Reshaping a minibinder against 2-isopropylmalate synthase

The binder covers a patch of 2-isopropylmalate synthase from Antrihabitans where the exposed edge of a β-sheet runs beside the first turns of a helix. Hydrophobic side chains lie between the two, and charged ones line the rim. All structures and binding outcomes here are computed predictions, not experimental measurements.

The target sequence, which may be one domain of the enzyme, is: MNTITRSTDPFTARFGIASPRTLQAETAGISWSEFLERYSPTSGPMRLREWSVSPGIAGMRSYDGILDIDGRVAAFSTAATGPIAALTTFLHEAGHGVEILAFHQRPVAEGTATFVHCEHDGRRHWAIAISDSPTDSALRAIIAGANILSAKGR

The starting binder, 87 residues long, is: MTIRRFRLRHGDSSGTIIVEDDEENGRATITLYDGDGRPVRTPRFEVSDDPELRADVLGYMIAVLARAFQRLLGLSADDPDFTITED

Co-folded model of the target and the binder:
């Protein structure tokens, strides 16, 4: 009897937890290192250094963030209904806007994995981040998506 | 499961956003239907047990679908005659 060797996606292979189906299909058989390079690059015009939330005025919260954008430190301080709204508005204003077409989170041993399917100017790409909190993971996944889609021809 | 419905209107044109929120499984599907009742976009989301983040994602996606409907009609984002109401 021949053993059938299956090409599993690197996220499922590493964590034993299913990633979104379309991502599984396009990542079957690639290595973990290649997966991170494609979906959670450390390169690109943007890095989220830190963010925080504080009480705001009239029931709104204040979201503050510090990013590296195009080799320069940038800061935002925005009254918003939530952290995703704050970050996406800032990225749009900075010329690196993206739209989120799908949003998935999975609990993993290291915290939370967030998957976003992003779009900019008709180009679509998955992006992923793993972090110790659901919100931080979400923001970092969005930054990864913005980096991927801001790259020319990528 | 919770179902929420939003009506989009501009003059004689209309559209519908239907949210199917499966809170028990942490999943949701949001569908934009055009004036002919055809689905145009169907983003999905799953959020861990964090109600504030879940609400943020939902609000974000409703806004994205409303803007998509405006673009289908050729409207600017700040068109004064465009309305969204929840049933």
């Amino acid at each position: 009897m021949n053993t059938i060797t299956r090409s599993t996606d690197p996220f499922t292979a590493r964590f034993g937890i299913a990633s979104p189906r379309t991502l599984q299909a396009e990542t079957a058989g690639i290595s973990w290192s290649e997966f991170l390079e494609r979906y959670s690059p450390t390169s690109g015009p943007m890095r989220l250094r830190e963010w925080s939330v504080s009480p705001g005025i009239a029931g709104m919260r204040s979201y503050d963030g510090i990013l590296d954008i195009d080799g320069r430190v940038a800061a935002f301080s925005t009254a918003a209904t939530g952290p995703i709204a704050a970050l996406t508005t800032f990225l749009h204003e900075a010329g690196h806007g993206v739209e989120i077409l799908a949003f998935h989170q999975r609990p993993v041993a290291e915290g939370t994995a967030t998957f976003v399917h992003c779009e900019h100017d008709g180009r679509r790409h998955w992006a992923i981040a793993i972090s110790d909190s659901p919100t931080d993971s979400a923001l970092r996944a969005i930054i990864a998506g913005a980096n991927i889609l801001s790259a020319k021809g990528r | 499961m919770t179902i929420r419905r939003f009506r989009l209107r501009h003059g004689d044109s209309s559209g519908t956003i239907i949210v199917e929120d499966d809170e028990e499984n942490g999943r949701a599907t949001i569908t934009l239907y055009d004036g002919d009742g055809r689905p145009v976009r169907t983003p999905r989301f799953e959020v861990s047990d964090d109600p504030e983040l879940r609400a943020d994602v939902l609000g974000y996606m409703i806004a994205v679908l409303a803007r998509a409907f405006q673009r289908l009609l050729g409207l600017s984002a700040d068109d004064p005659d465009f309305t969204i109401t929840e049933d």

The binder lays its fourth strand along the target's edge strand, with binder R44 and E46 making backbone hydrogen bonds to target F103 and Q105. Its first helix sets L53, D56, V57, Y60 and M61 against a surface that includes target I84, I100 and F103. Each round makes one or two swaps in the parent, meaning the best design so far, and is judged against it.

The first round makes the swap P43I in the binder's fourth strand, and the modelled interface improves. Proline only grazes target L101, whereas isoleucine packs against it. Binder S48 and M61 also gain contacts, with target P134 and I100 respectively. Proline has no backbone NH and restricts the shape of a strand, so its removal may matter more than the size of its replacement. P43I is carried forward.

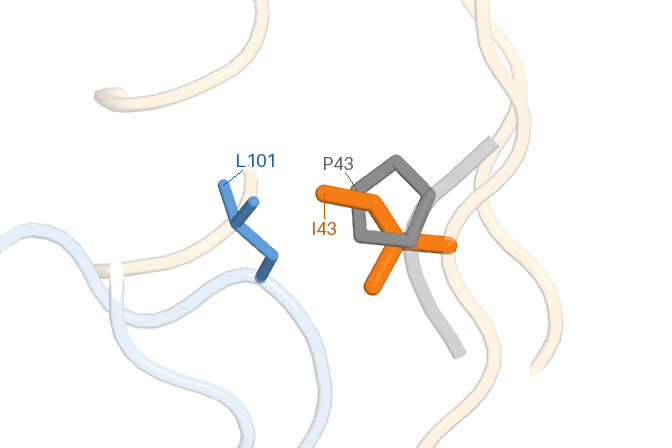
Binder swap P43I beside target L101, with the old side chain in gray, the new one in orange and target residues in blue. The close-ups each come from a single predicted structure, whose polar contacts are dashed; the text follows the consensus of the predictions, so the two can differ.

Round two combines S48R, in the loop after that strand, with D56E in the helix. The modelled interface improves. Serine's hydrogen bonds to target Q105 and its packing on P134 disappear, and arginine finds no lasting partner. Glutamate keeps aspartate's packing on target G82, P83 and I84, and hydrogen-bonds to the backbone of A85 as well as I84. These residues begin a target helix, where free NH groups suit a carboxylate. Better capping is a plausible explanation, but the two swaps are not tested apart. Both join the parent.

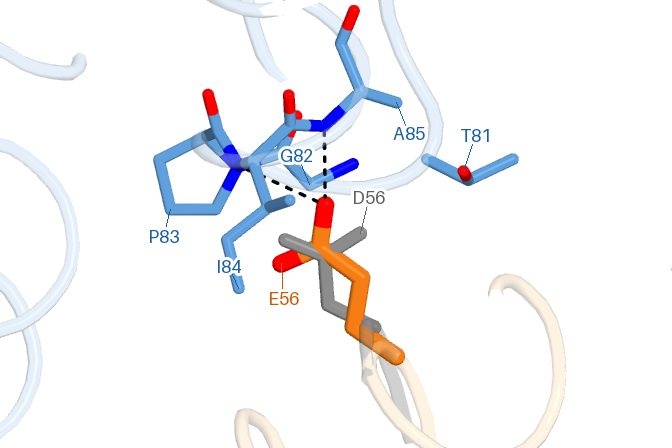
Binder swap D56E with target T81, G82, P83, I84 and A85.

Reversing a charge on the strand with R44E leaves the modelled interface about the same. Either residue hydrogen-bonds to target F103 through its backbone, which needs no particular side chain. The parent keeps R44.

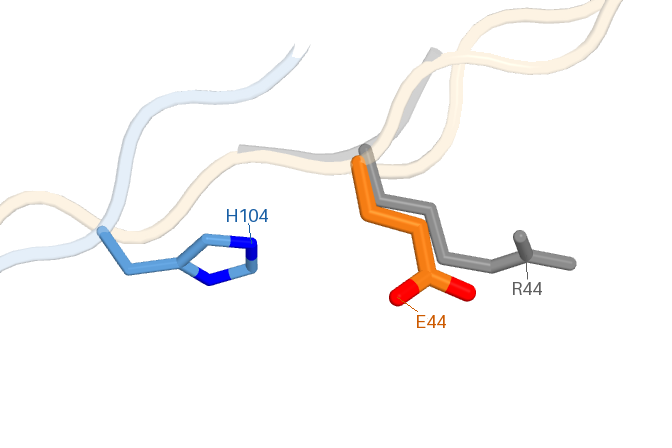
Binder swap R44E near target H104.

When E46D and L53T are made together, the modelled interface deteriorates sharply. Aspartate retains glutamate's strand pairing, its contacts with target H104 and its salt bridge to R106. The visible change is in the binder helix, where leucine packs on target I84 and P134 but threonine rests on F103 instead. Threonine is shorter, more polar and less suited to a helix, which makes it the likelier cause. The pair is discarded.

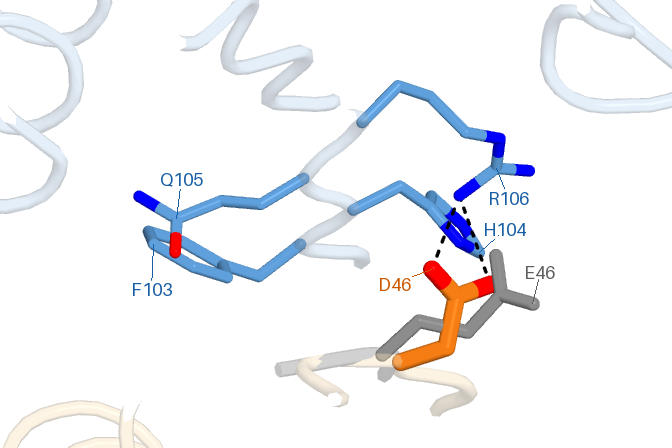
Binder swap E46D with target F103, H104, Q105 and R106.

Round five makes E46D alone, and the modelled interface holds steady. The shorter acid still reaches target H104 and R106, and adds a hydrogen bond to the backbone of Q105 without evident benefit. This points to L53T as the source of the previous loss. E46 stays.

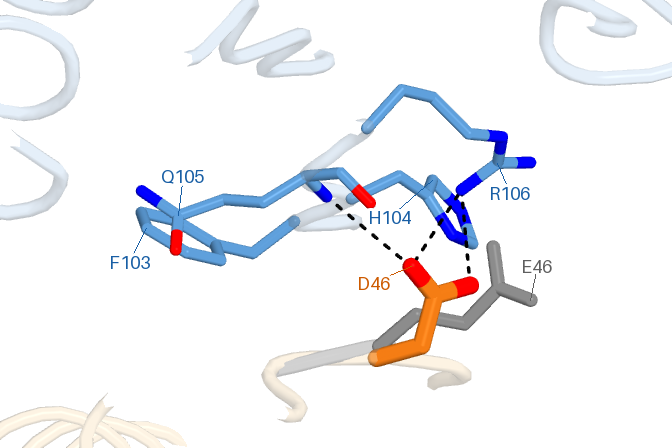
Binder swap E46D, made alone, with target F103, H104, Q105 and R106.

With D50L, in the loop leading to the binder helix, the modelled interface is essentially unchanged. Aspartate packs on target P134, while leucine only brushes P134 and T135. A hydrophobic group presumably offers little unless it is buried, and the swap is not kept.

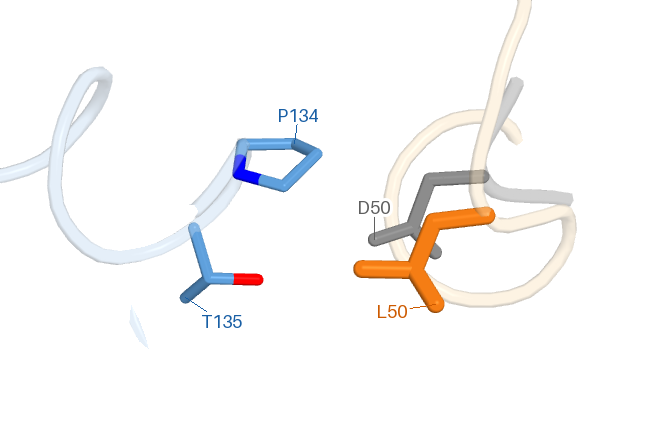
Binder swap D50L with target P134 and T135.

Next comes E56M, and the modelled interface deteriorates greatly. Methionine still lies on target G82 and P83, but loses the packing on I84 and the hydrogen bonds to the start of the target helix. Binder L53 also leaves target I84, binder Y60 loses its hydrogen bond to I100, and binder M61 leaves A102. New contacts, from binder R41 to target E99 and binder Y60 to target A85, do not compensate. A long nonpolar side chain here may unsettle its neighbours, so the lost cap need not be the whole explanation. The parent keeps E56.

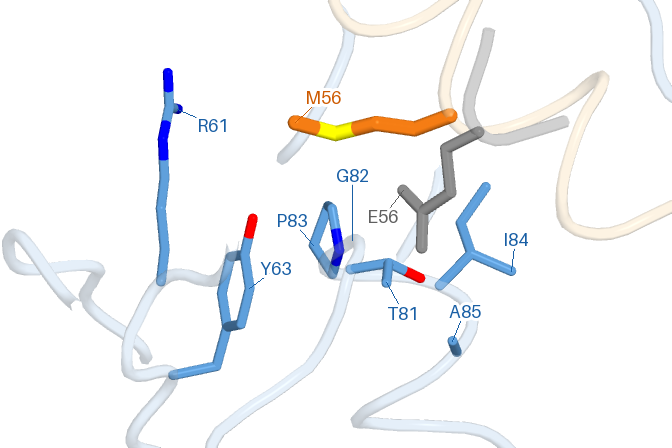
Binder swap E56M with target R61, Y63 and the stretch from T81 to A85.

Round eight pairs R44Q with the helix swap R67H and makes no real difference to the modelled interface. Glutamine preserves the backbone bond to target F103, and histidine, like the arginine before it, hardly reaches target E99. Neither is adopted.

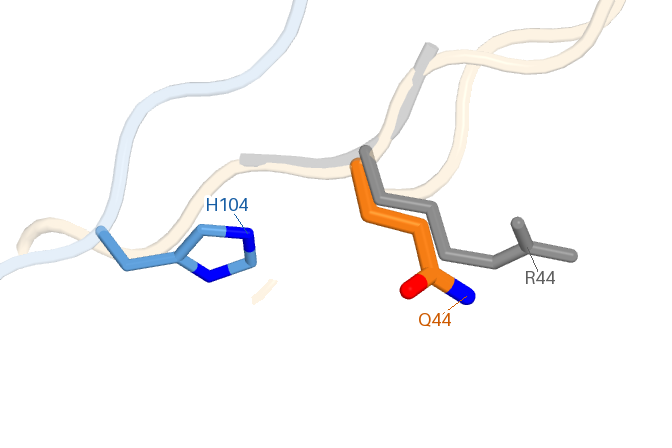
Binder swap R44Q near target H104.

The helix swap Y60M makes the modelled interface deteriorate by a wide margin. Tyrosine packs on target T88 and I100 and hydrogen-bonds to the I100 backbone. Methionine packs on I84 and I100, but gives up T88 and the hydrogen bond, and binder M61 loses target A102. Hydrophobic bulk alone appears insufficient in a site that also offers polar partners. Y60 is retained.

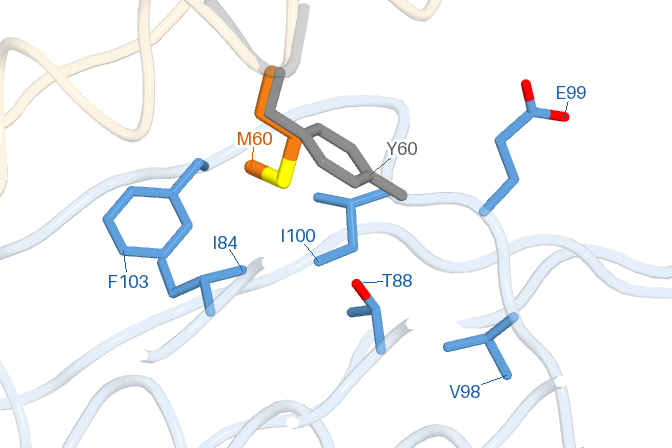
Binder swap Y60M with target I84, T88, V98, E99, I100 and F103.

In round ten, V47A trims the end of the binder strand, and the modelled interface deteriorates. Valine packs on the ring of target F103, whereas alanine makes only glancing contact with F103 and Q105. The missing methyl groups probably leave that ring less well covered, and alanine is also a poorer strand former. Valine remains.

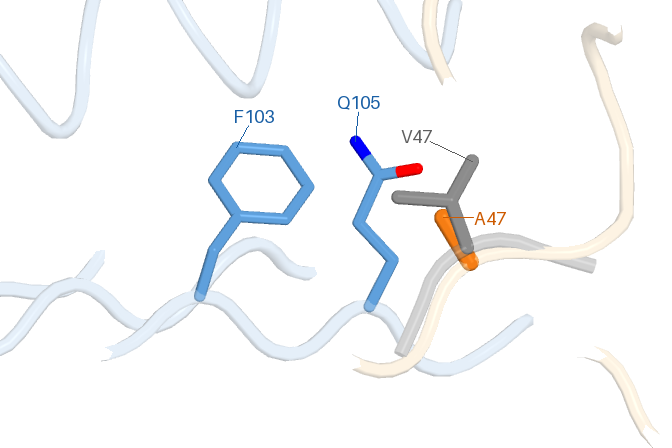
Binder swap V47A with target F103 and Q105.

After F45L, on the same strand, the modelled interface stays level. Leucine makes only light contact with target F103, where phenylalanine packs against it. Binder M61 loses target I100, while binder R41 gains a salt bridge to target E119. An aromatic ring seems dispensable here, although the parent keeps it.

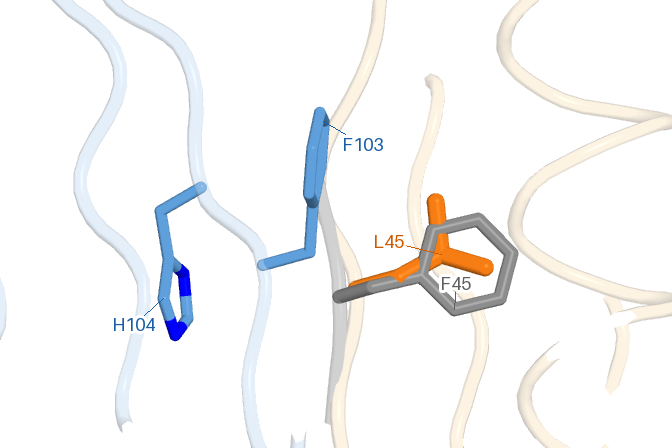
Binder swap F45L with target F103 and H104.

Two helix swaps, L53V and R71Q, make up round twelve, in which the modelled interface deteriorates severely. Valine, like the similarly shaped threonine, trades target I84 and P134 for F103. Glutamine gives up arginine's salt bridge to target E99 and forms nothing stable in its place. The resemblance to L53T suggests that a short, β-branched residue fits poorly at position 53, but the lost charge pair could also contribute. Both swaps are dropped.

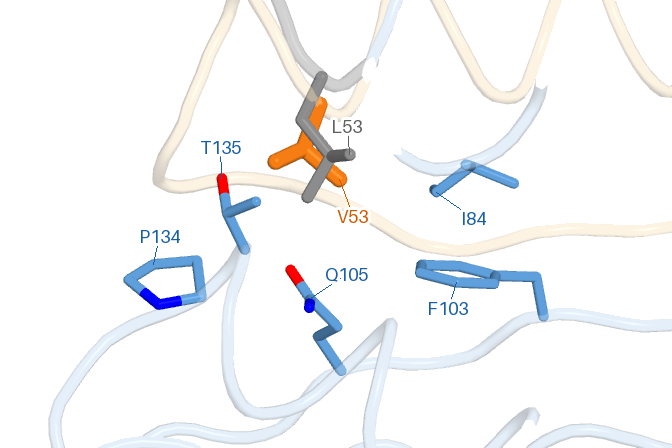
Binder swap L53V with target I84, F103, Q105, P134 and T135.

Y60Q follows, and the modelled interface deteriorates heavily. Glutamine merely skims target I84 and A85, with none of tyrosine's packing on T88 and I100 or its backbone hydrogen bond. A polar group apparently helps little if it does not settle against a partner. The parent is unchanged.

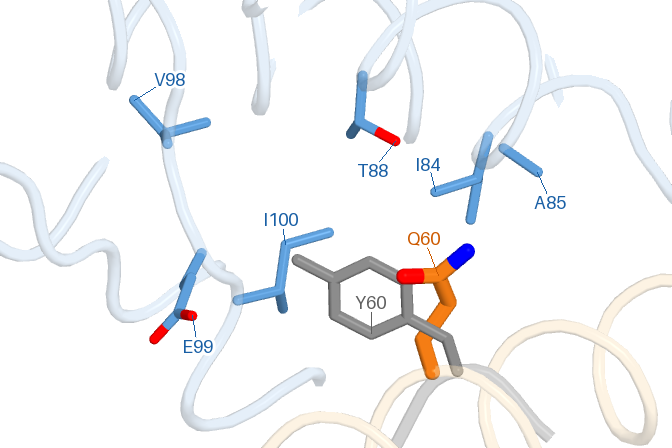
Binder swap Y60Q with target I84, A85, T88, V98, E99 and I100.

Round fourteen joins L53M to E56A, and the modelled interface comes out much as before. Methionine leaves target I84 but keeps P134 and adds F103 and T135. Alanine loses the helix cap and only grazes target G82 and P83. Elsewhere, binder R41 gains a salt bridge to target E99 and binder R44 a backbone bond to L101, while binder M61 loses I100. The cap is therefore not indispensable in this combination. The new contacts may offset its loss, or a small residue may fit where methionine at 56 does not. The pair is not taken up.

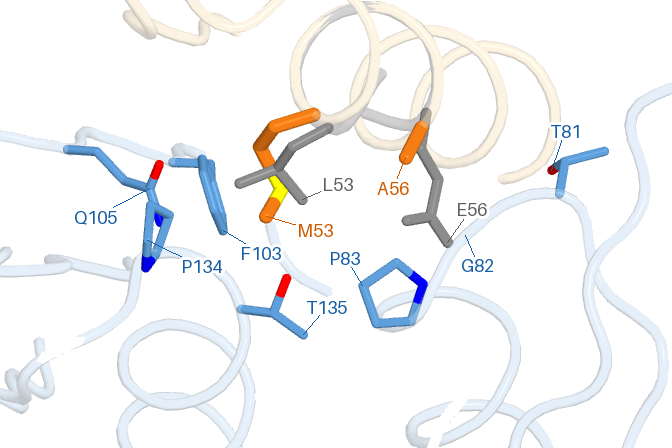
Binder swaps L53M and E56A with target T81, G82, P83, F103, Q105, P134 and T135.

With Y60H the modelled interface deteriorates, though less than with methionine or glutamine. Histidine still packs on target I100, but loses T88 and the hydrogen bond to the I100 backbone. Its smaller ring seems to do only part of tyrosine's job, so tyrosine stays.

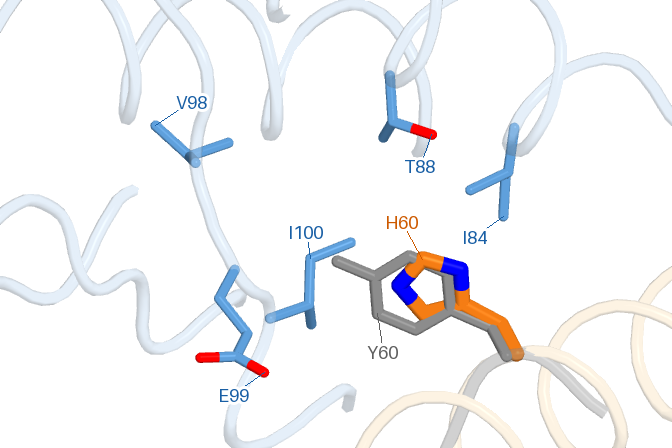
Binder swap Y60H with target I84, T88, V98, E99 and I100.

Round sixteen returns to the strand with I43A, and the modelled interface improves. Alanine still packs on target L101. Binder R44 now pairs with the L101 backbone, and binder R41 packs on L101 and forms a salt bridge to target E119. The gain comes despite binder L53 losing target I84 and P134, so those contacts alone cannot explain the earlier results at position 53. A small side chain probably lets the two strands close up, which fits the idea that P43I helped mainly by removing proline. A43 enters the parent.

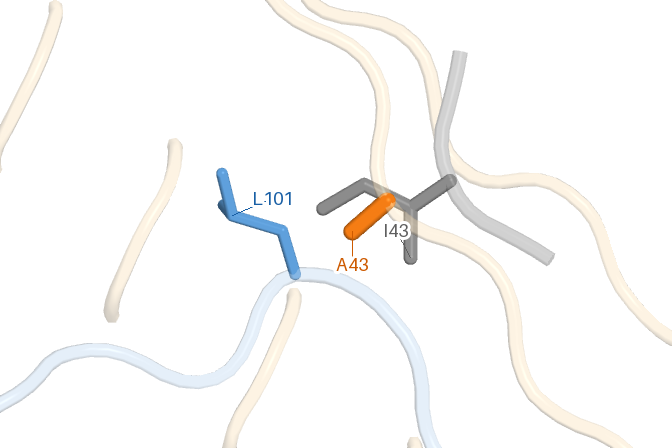
Binder swap I43A beside target L101.

Making E56D and Y60N together neither helps nor harms the modelled interface appreciably. Aspartate loses target P83 but still caps the backbone of I84 and A85. Asparagine gives up I100, keeps packing on I84 and hydrogen-bonds to T88, while binder L53 regains target I84. Tyrosine can thus be replaced in this setting, perhaps because asparagine finds a polar partner of its own. The accompanying E56D and the new parent could also matter. Neither swap is kept.

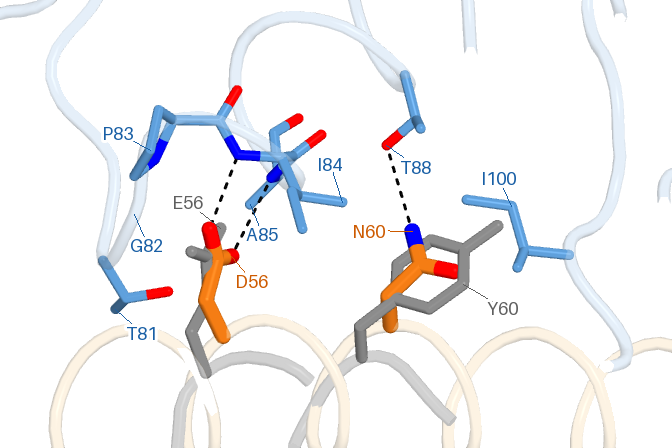
Binder swaps E56D and Y60N with target T81, G82, P83, I84, A85, T88 and I100.

Round eighteen combines R44I with F45L, and the modelled interface shows no clear change. Isoleucine maintains the backbone bonds to target L101 and F103, and leucine packs on F103 as phenylalanine does. Binder L53 recovers target I84 and P134 and binder M61 reaches F103, while binder E56 loses P83. Both strand positions again look tolerant, and the parent stands.

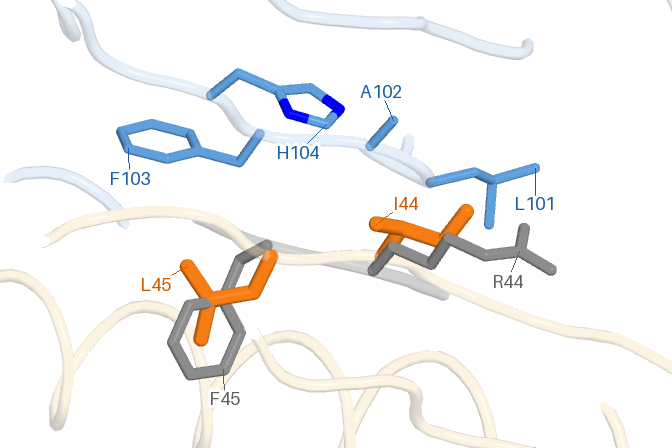
Binder swaps R44I and F45L with target L101, A102, F103 and H104.

The best design overall comes from round sixteen and differs from the start by P43A, S48R and D56E. Its modelled interface is confidently predicted and greatly improved over the original. Its sequence is: MTIRRFRLRHGDSSGTIIVEDDEENGRATITLYDGDGRPVRTARFEVRDDPELRAEVLGYMIAVLARAFQRLLGLSADDPDFTITED

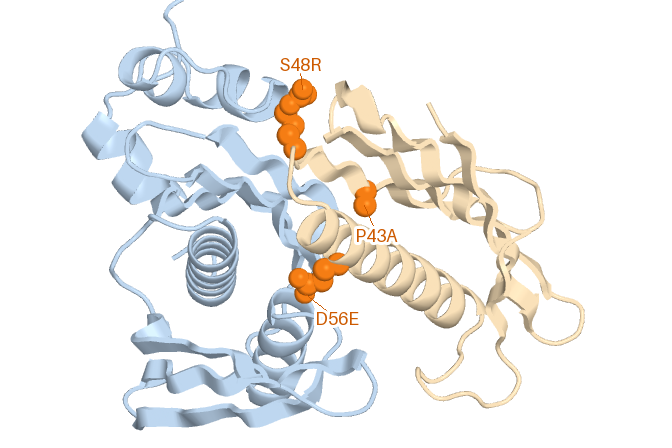
The whole final complex, with the target in pale blue, the binder in pale orange and side chains that differ from the start as orange spheres.

Against this target, the predictions favor a binder strand that pairs closely with the backbone of target L101, F103 and Q105. Binder position 43 does best with alanine and worst with proline among the residues tried. Position 44 works through its backbone and accepts charged, polar or hydrophobic side chains. Position 45 takes phenylalanine or leucine beside target F103, while position 47 prefers valine to alanine against the same ring. Either acid serves at 46, facing target H104 and R106.

On the binder helix, the predictions favor leucine or possibly methionine at 53, and argue against short β-branched residues there. Position 56 suits an acid that caps the target helix at I84 and A85. Alanine is tolerated there alongside L53M, but methionine is best avoided. Tyrosine is the best-supported choice at 60, where it spans target I84, T88 and I100 and hydrogen-bonds to the backbone. Methionine, glutamine and histidine all fall short, and asparagine matches it only in the one combination tried. At the rim, the best model pairs binder R41 with target E99 and E119, binder R71 with target E99, and binder E52 with target R61, although the value of these salt bridges is never tested separately.